Researcher: How does a small helical protein grip a site where charged arginines surround a few nonpolar side chains and exposed loop backbone? The target is an AbiEi antitoxin C-terminal domain-containing protein from Microbacterium.

Target sequence: MHAALFYRPGDRLSLSELSAARLDGHVIEVGEGYMPVDTVEGRDARATSIADLVTPRLAACGRTAAWIHGAGDQPPAVHHVRRVSASRFRSQRSFRVVFHERRLPPEEVMQIAGIAVATPLSAAVEMLFQSVIEHADDRWLRALLLADPGLGCRALAHVEQLPRRPGRRLGLNLLAEIISAQDVVTR

Starting minibinder: SEAEEDLQDAIEFLRYAEKWAVNPSMTEKKFEAYIDDFLEEFRELLKKFPDLGGYEDELEEIRELFERALSKFEKRTGVDLEKFRRRFERLMN

In silico complex, binder last:
Amino acid sequence: MHAALFYRPGDRLSLSELSAARLDGHVIEVGEGYMPVDTVEGRDARATSIADLVTPRLAACGRTAAWIHGAGDQPPAVHHVRRVSASRFRSQRSFRVVFHERRLPPEEVMQIAGIAVATPLSAAVEMLFQSVIEHADDRWLRALLLADPGLGCRALAHVEQLPRRPGRRLGLNLLAEIISAQDVVTR
Amino acid sequence: SEAEEDLQDAIEFLRYAEKWAVNPSMTEKKFEAYIDDFLEEFRELLKKFPDLGGYEDELEEIRELFERALSKFEKRTGVDLEKFRRRFERLMN
């Protein structure tokens, strides 16, 4: 996906101009902007649509990584990013992103359309523990596991190998519940 | 150190327990599962580190957070959580 094919409202065209172009059948909505109507909305298009939010020192994580990997039809309302650089740097405040302090290790990162994105496994495990420890809703976790067959079993195996700590058993229980529920739906 | 990291993980878990104790959506069944999970994992932490000399501040914070979380949930719901207090005291003594 070429970045010049992505139109963010207010940059080259206003929101009104882009809305008119969409109604005229020239562009489609992808994430927070617009792309030509013949764009395939895969992970490359989704990653491209938020590249301005994910600077080289950051990676898309959590629900944002899940969305890029195919979870859901619409992007999360606010994007989630995490530091990938070893060195600390001054975080810029933005109401469009949630910045997470803990570094995302290199083995949990992949490159998609020129930006760093958490792997499906890393995003699933992050959202799992947010759900069981922080009581975040699990909609994005469920959507990711549905979009990536086999990921649930890989996540379960991964969490089973983690050292014991508060939340691990709760995480195993939630994963098992989701896998079982999604097996019933696909029968 | 590993002990300090594990104690900080326990502290963080209990800070969330305290936050959710006052949340009207937190049911008795869910809160009890949360506290049970903490007590089981904390038991394993104490077995892993039989000598926590030098971590008295962290252990006191854990004690305070545990009591605050239970007290807040009991105040909101009227549920009696004394069985969990007894389990915690056995671990700390």

Modeller: It has to match charge, shape and hydrogen bonding together. All structures and outcomes here are computational predictions, and none has been measured. Residues numbered above 100 belong to the target, and the rest to the binder. Each variant is compared with the best design so far, the template.

Researcher: What does D36E/D37L do in helix 2?

Modeller: It ranks lower. Both aspartates form salt bridges with target R169, and D37 also hydrogen-bonds to the G167 backbone. The variant has no reliable placement. Leucine's side chain cannot make either polar interaction, a plausible cause, though D36E may contribute.

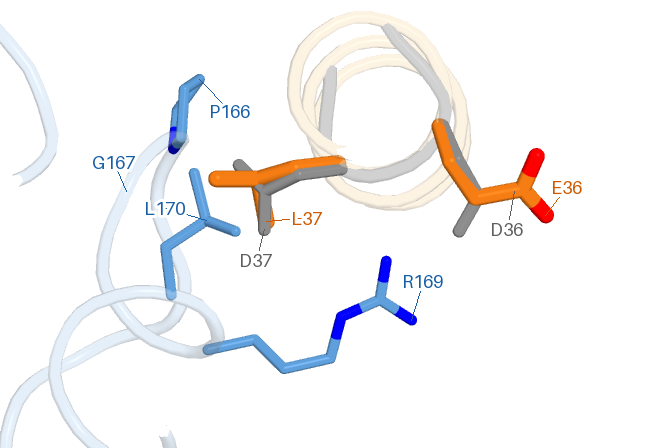
D36E/D37L is laid onto the template's pose near P166, G167, R169 and L170, with old side chains gray, new ones orange and target residues blue. Only one of the repeated predictions is pictured each time, with dashes for its possible hydrogen bonds; the text counts only contacts that most of the models share.

Researcher: And E41S, further along that helix?

Modeller: This ranks higher and becomes the template. Serine stays against target R165 and P166, but gives up glutamate's salt bridge to R164 and hydrogen bond to the R165 backbone. Meanwhile, binder D37 trades its R169 salt bridge for a backbone hydrogen bond, and D9 pairs with R102. A smaller residue may let the target loop settle differently.

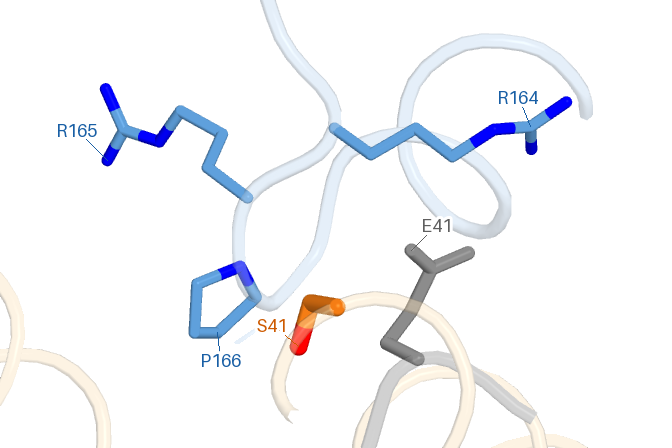
E41S is shown beside target R164, R165 and P166.

Researcher: How about D37Q/E40S, also in helix 2?

Modeller: It ranks far lower. In the template, D37 hydrogen-bonds to the backbone of G167, R169 and L170, while E40 pairs with R164 and R169. Removing both charges probably suits this basic patch poorly, but the variant's position is too uncertain to tell.

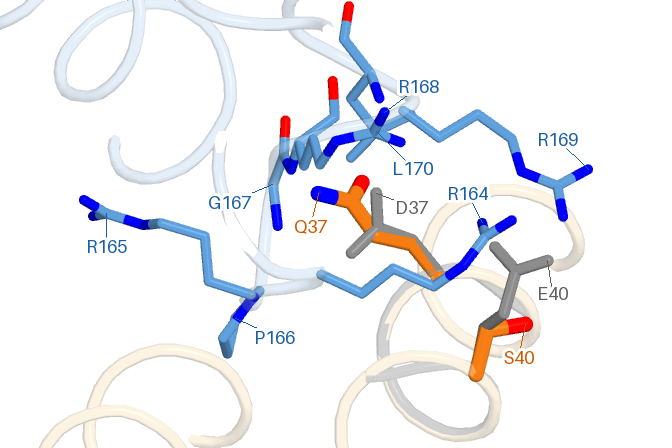
D37Q/E40S is overlaid on the template's pose beside target residues R164 through L170.

Researcher: What happens with F13Y in helix 1?

Modeller: The design ranks much lower, with no dependable binding geometry. F13 rests against target I133, P166 and L170. Tyrosine adds only a hydroxyl, so I infer that this nonpolar patch lacks either room or a hydrogen-bond partner for it.

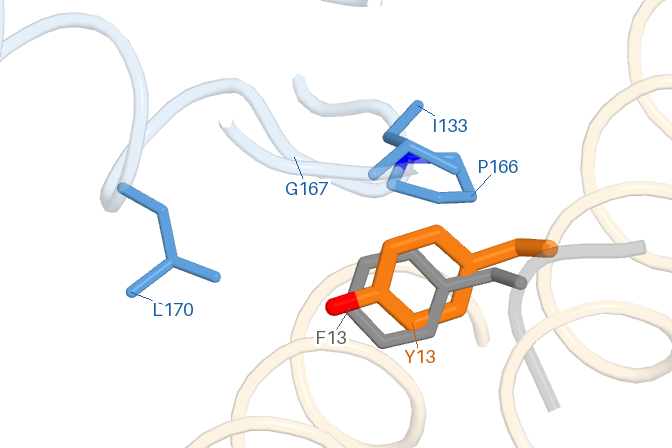
F13Y appears among target I133, P166, G167 and L170.

Researcher: And F13V/E44Y, across helices 1 and 2?

Modeller: That pair ranks higher and is carried forward. Valine keeps I133 and P166 but loses L170. Y44 lies against target R164, as the glutamate does, and binder W20 gains a hydrogen bond to the E134 backbone. An aromatic ring can suit arginine's flat, charged end, though this comparison cannot divide the credit.

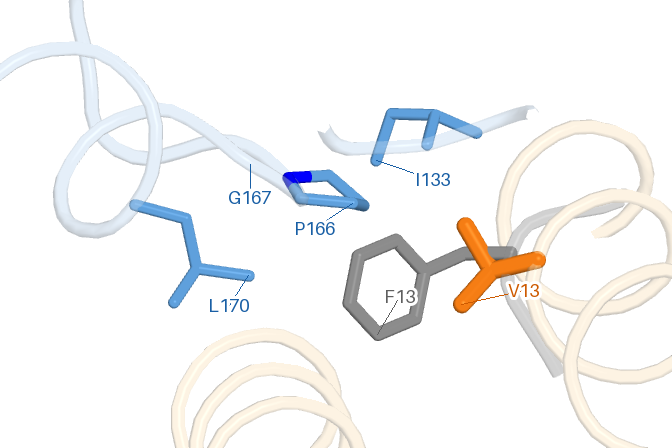
F13V is shown with target I133, P166, G167 and L170.

Researcher: Where does Y34A/D37L, in helix 2, come out?

Modeller: Far lower than the template. Y34 touches I133 and H135 and hydrogen-bonds to the I133 backbone, while D37 bonds to the G167 backbone. Neither new side chain can hydrogen-bond, which may be why no convincing complex emerges.

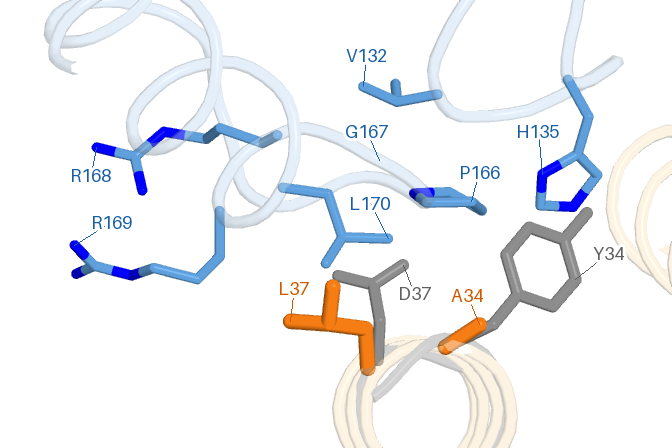
Y34A/D37L is laid onto the template's pose near target V132, H135 and P166 through L170.

Researcher: What about D9Y in helix 1?

Modeller: It ranks higher, giving a new template. Here D9 only grazes target R102. Tyrosine lies against R165 and P166, hydrogen-bonding to R165 and the P166 backbone, and binder S41 gains a bond to the R165 backbone. The larger side chain seems to reach surface that aspartate leaves unused.

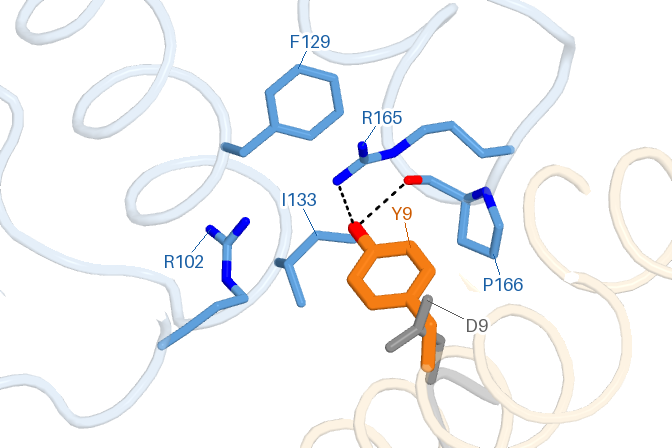
D9Y is shown with target R102, F129, I133, R165 and P166.

Researcher: And W20Y, in the same helix?

Modeller: This variant ranks far lower and cannot be placed with confidence. W20 sits against target H135. Tyrosine is also aromatic, but its single ring may cover too little of that surface.

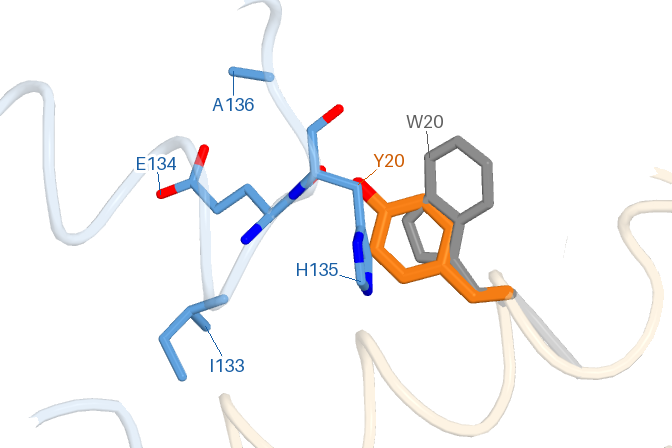
W20Y is overlaid on the template's pose beside target I133, E134, H135 and A136.

Researcher: How does D37F/E40D fare in helix 2?

Modeller: It ranks much lower. In this template E40 only brushes R164, whereas D37 bonds to the G167 backbone and pairs with R169. A bulky, uncharged ring at 37 is therefore the likelier cause, though there is no trustworthy pose to confirm it.

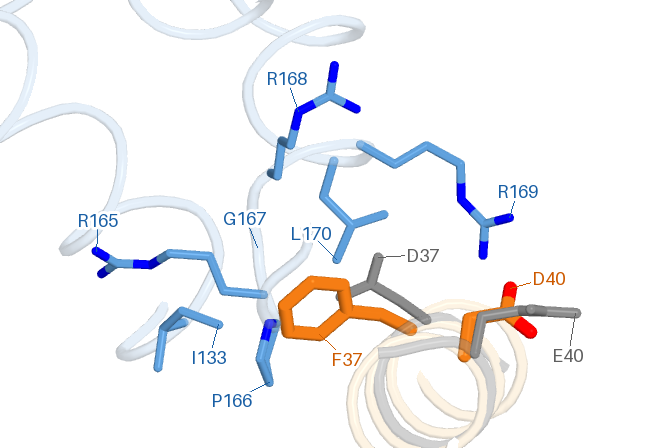
D37F/E40D is laid onto the template's pose near target I133 and R165 through L170.

Researcher: What of Y34R/F84Y, in helices 2 and 4?

Modeller: The pair ranks far lower, and its docking is uncertain. Arginine may fail to reproduce Y34's fit against I133 and H135, or its backbone hydrogen bond. F84 has no consistent target contact, but mutating it could affect the binder's own fold.

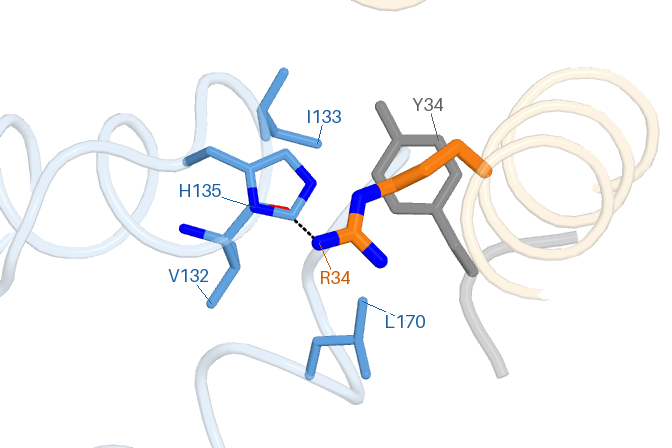
Y34R appears beside target V132, I133, H135 and L170.

Researcher: And W20R/D36F, in helices 1 and 2?

Modeller: It falls far lower in the ranking. The mutations remove the ring that meets H135 and an acid that pairs with R169, while adding positive charge near an arginine-rich site. Any of these could matter, and the new contacts are unresolved.

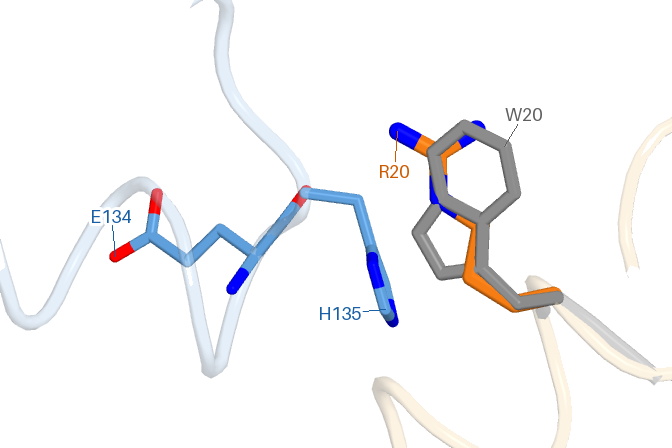
W20R is overlaid on the template's pose next to target E134 and H135.

Researcher: What does Y44Q do in helix 2?

Modeller: It ranks far lower, without a credible bound arrangement. Y44 lies against target R164, so the ring appears valuable in this template. Earlier designs manage with glutamate there, perhaps because its charge also suits arginine. Glutamine offers neither ring nor charge.

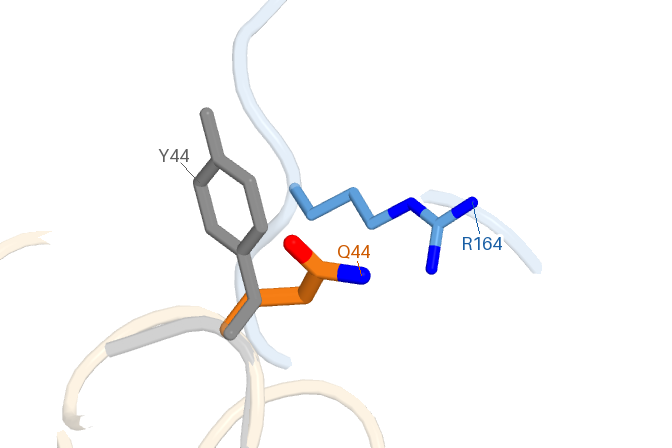
Y44Q is laid onto the template's pose beside target R164.

Researcher: How about V13F/K48E, in helices 1 and 2?

Modeller: Together they rank higher, and both are kept. The restored F13 touches G167 as well as I133 and P166. K48 has no steady partner, but E48 meets target R164, which also gains a salt bridge from binder D6. Y9 and S41 lose hydrogen bonds, so fuller packing, better charge matching or both presumably outweigh that cost.

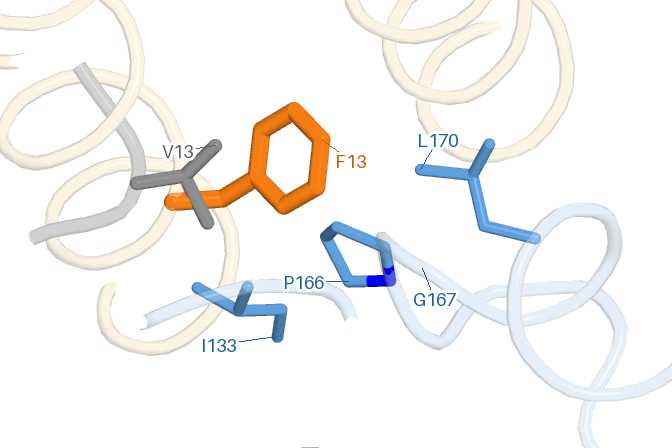
V13F is shown among target I133, P166, G167 and L170.

Researcher: And E2D, at the start of helix 1?

Modeller: That ranks lower. E2 forms a salt bridge with target R164, while D2 makes no lasting contact, and binder D6 loses R164 too. Aspartate has the same charge but is one carbon shorter, so reach probably matters.

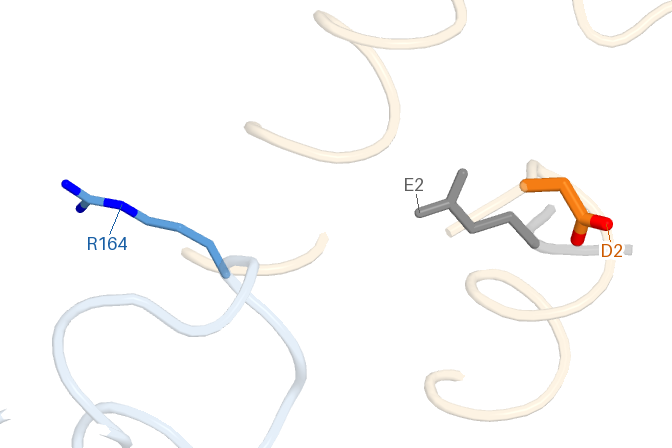
E2D is shown with target R164.

Researcher: What happens when Y9D restores the starting residue?

Modeller: The variant ranks lower. Aspartate forms a salt bridge with R102 but gives up tyrosine's contacts with R165 and P166, and binder D6 loses its pairing with R164. Tyrosine is thus preferred in both backgrounds, apparently for its broader coverage.

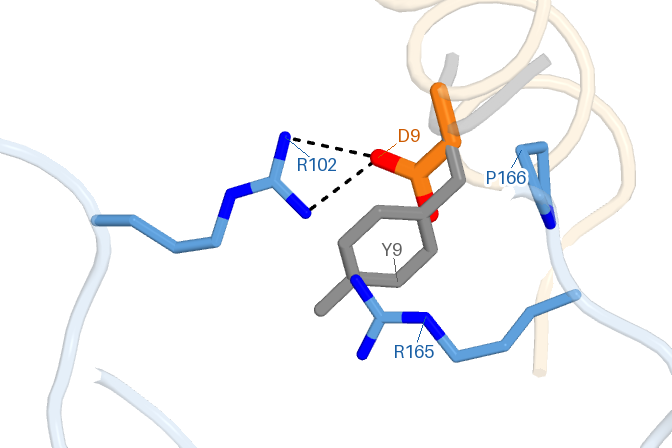
Y9D appears beside target R102, R165 and P166.

Researcher: What about F13L/Y16Q in helix 1?

Modeller: It ranks much lower, with no well-defined placement. Both template rings touch target I133, with F13 also meeting P166 and G167, and Y16 meeting E134. Valine is tolerated at 13 in an earlier template, which casts suspicion on Y16Q, but leucine's shape could also fit poorly.

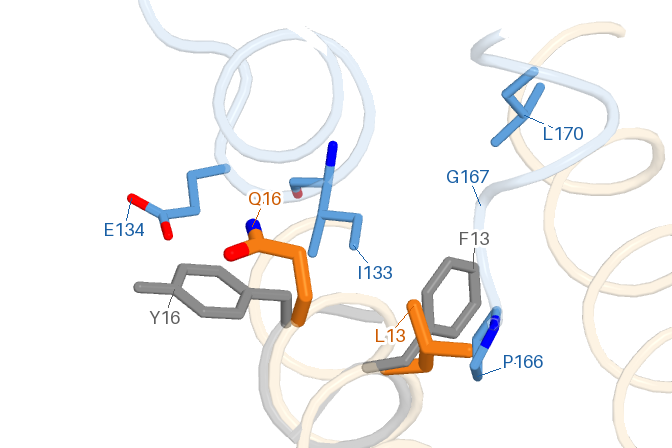
F13L/Y16Q is overlaid on the template's pose near target I133, E134, P166, G167 and L170.

Researcher: And D6E/D37E, lengthening acids in helices 1 and 2?

Modeller: This ranks far lower. The salt bridge from position 6 moves from R164 to R165. E37 keeps backbone bonds to G167, R168 and R169 and adds a salt bridge to R169, but loses the bond to L170. Binder Y9 slips off R102 and P166, and F13 off G167. Longer acids may displace their neighbours, but the contacts do not fully explain so large a drop.

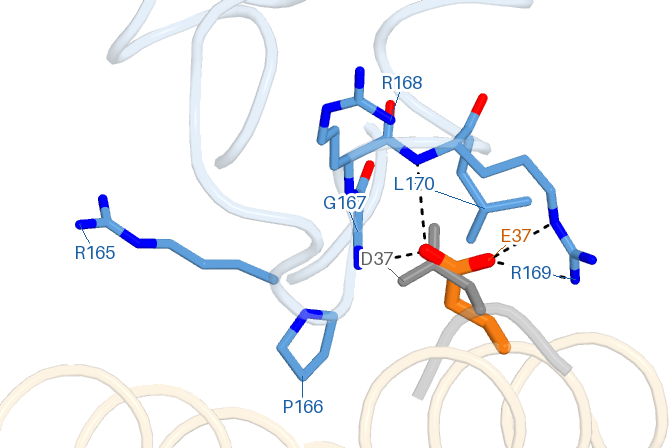
D37E is shown beside target residues R165 through L170.

Researcher: Which design is best overall?

Modeller: The one carrying D9Y/E41S/E44Y/K48E, with F13 as at the start. It ranks far higher than the starting design, and its interface is predicted with confidence.

Final sequence: SEAEEDLQYAIEFLRYAEKWAVNPSMTEKKFEAYIDDFLESFRYLLKEFPDLGGYEDELEEIRELFERALSKFEKRTGVDLEKFRRRFERLMN

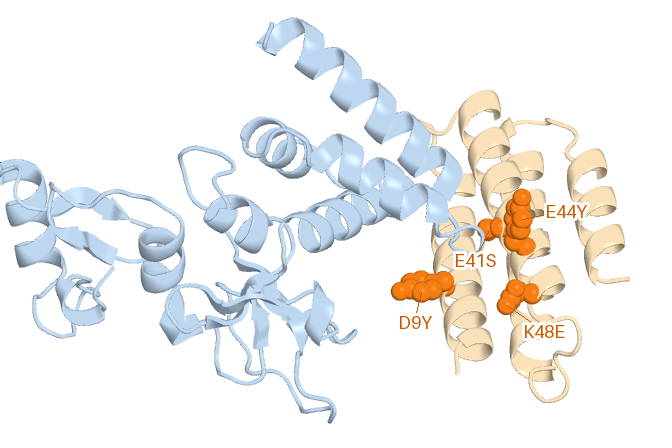
The whole final complex shows the target in pale blue and the binder in pale orange, with side chains that differ from the start as orange spheres.

Researcher: So what does this target want from a binder?

Modeller: The predictions favor aspartate at binder position 37, hydrogen-bonding to the target backbone from G167 to L170, where a loop enters a helix. Every variant replacing it ranks lower, though each carries a second mutation.

They also favor aromatic cover: Y9 against R102, R165 and P166, a nonpolar residue such as F13 against I133 and P166, and W20 against H135. Y16 and Y34 add rings around I133, although their support comes only from paired mutations. Around target R164, the preferred set is a small serine at 41, tyrosine at 44 and glutamate at 2, accompanied by the acids D6 and E48.

The predictions argue against a hydroxyl on ring 13, a smaller ring at 20, glutamine at 44 and a shorter acid at 2. At this site, even chemically similar side chains should not be assumed interchangeable.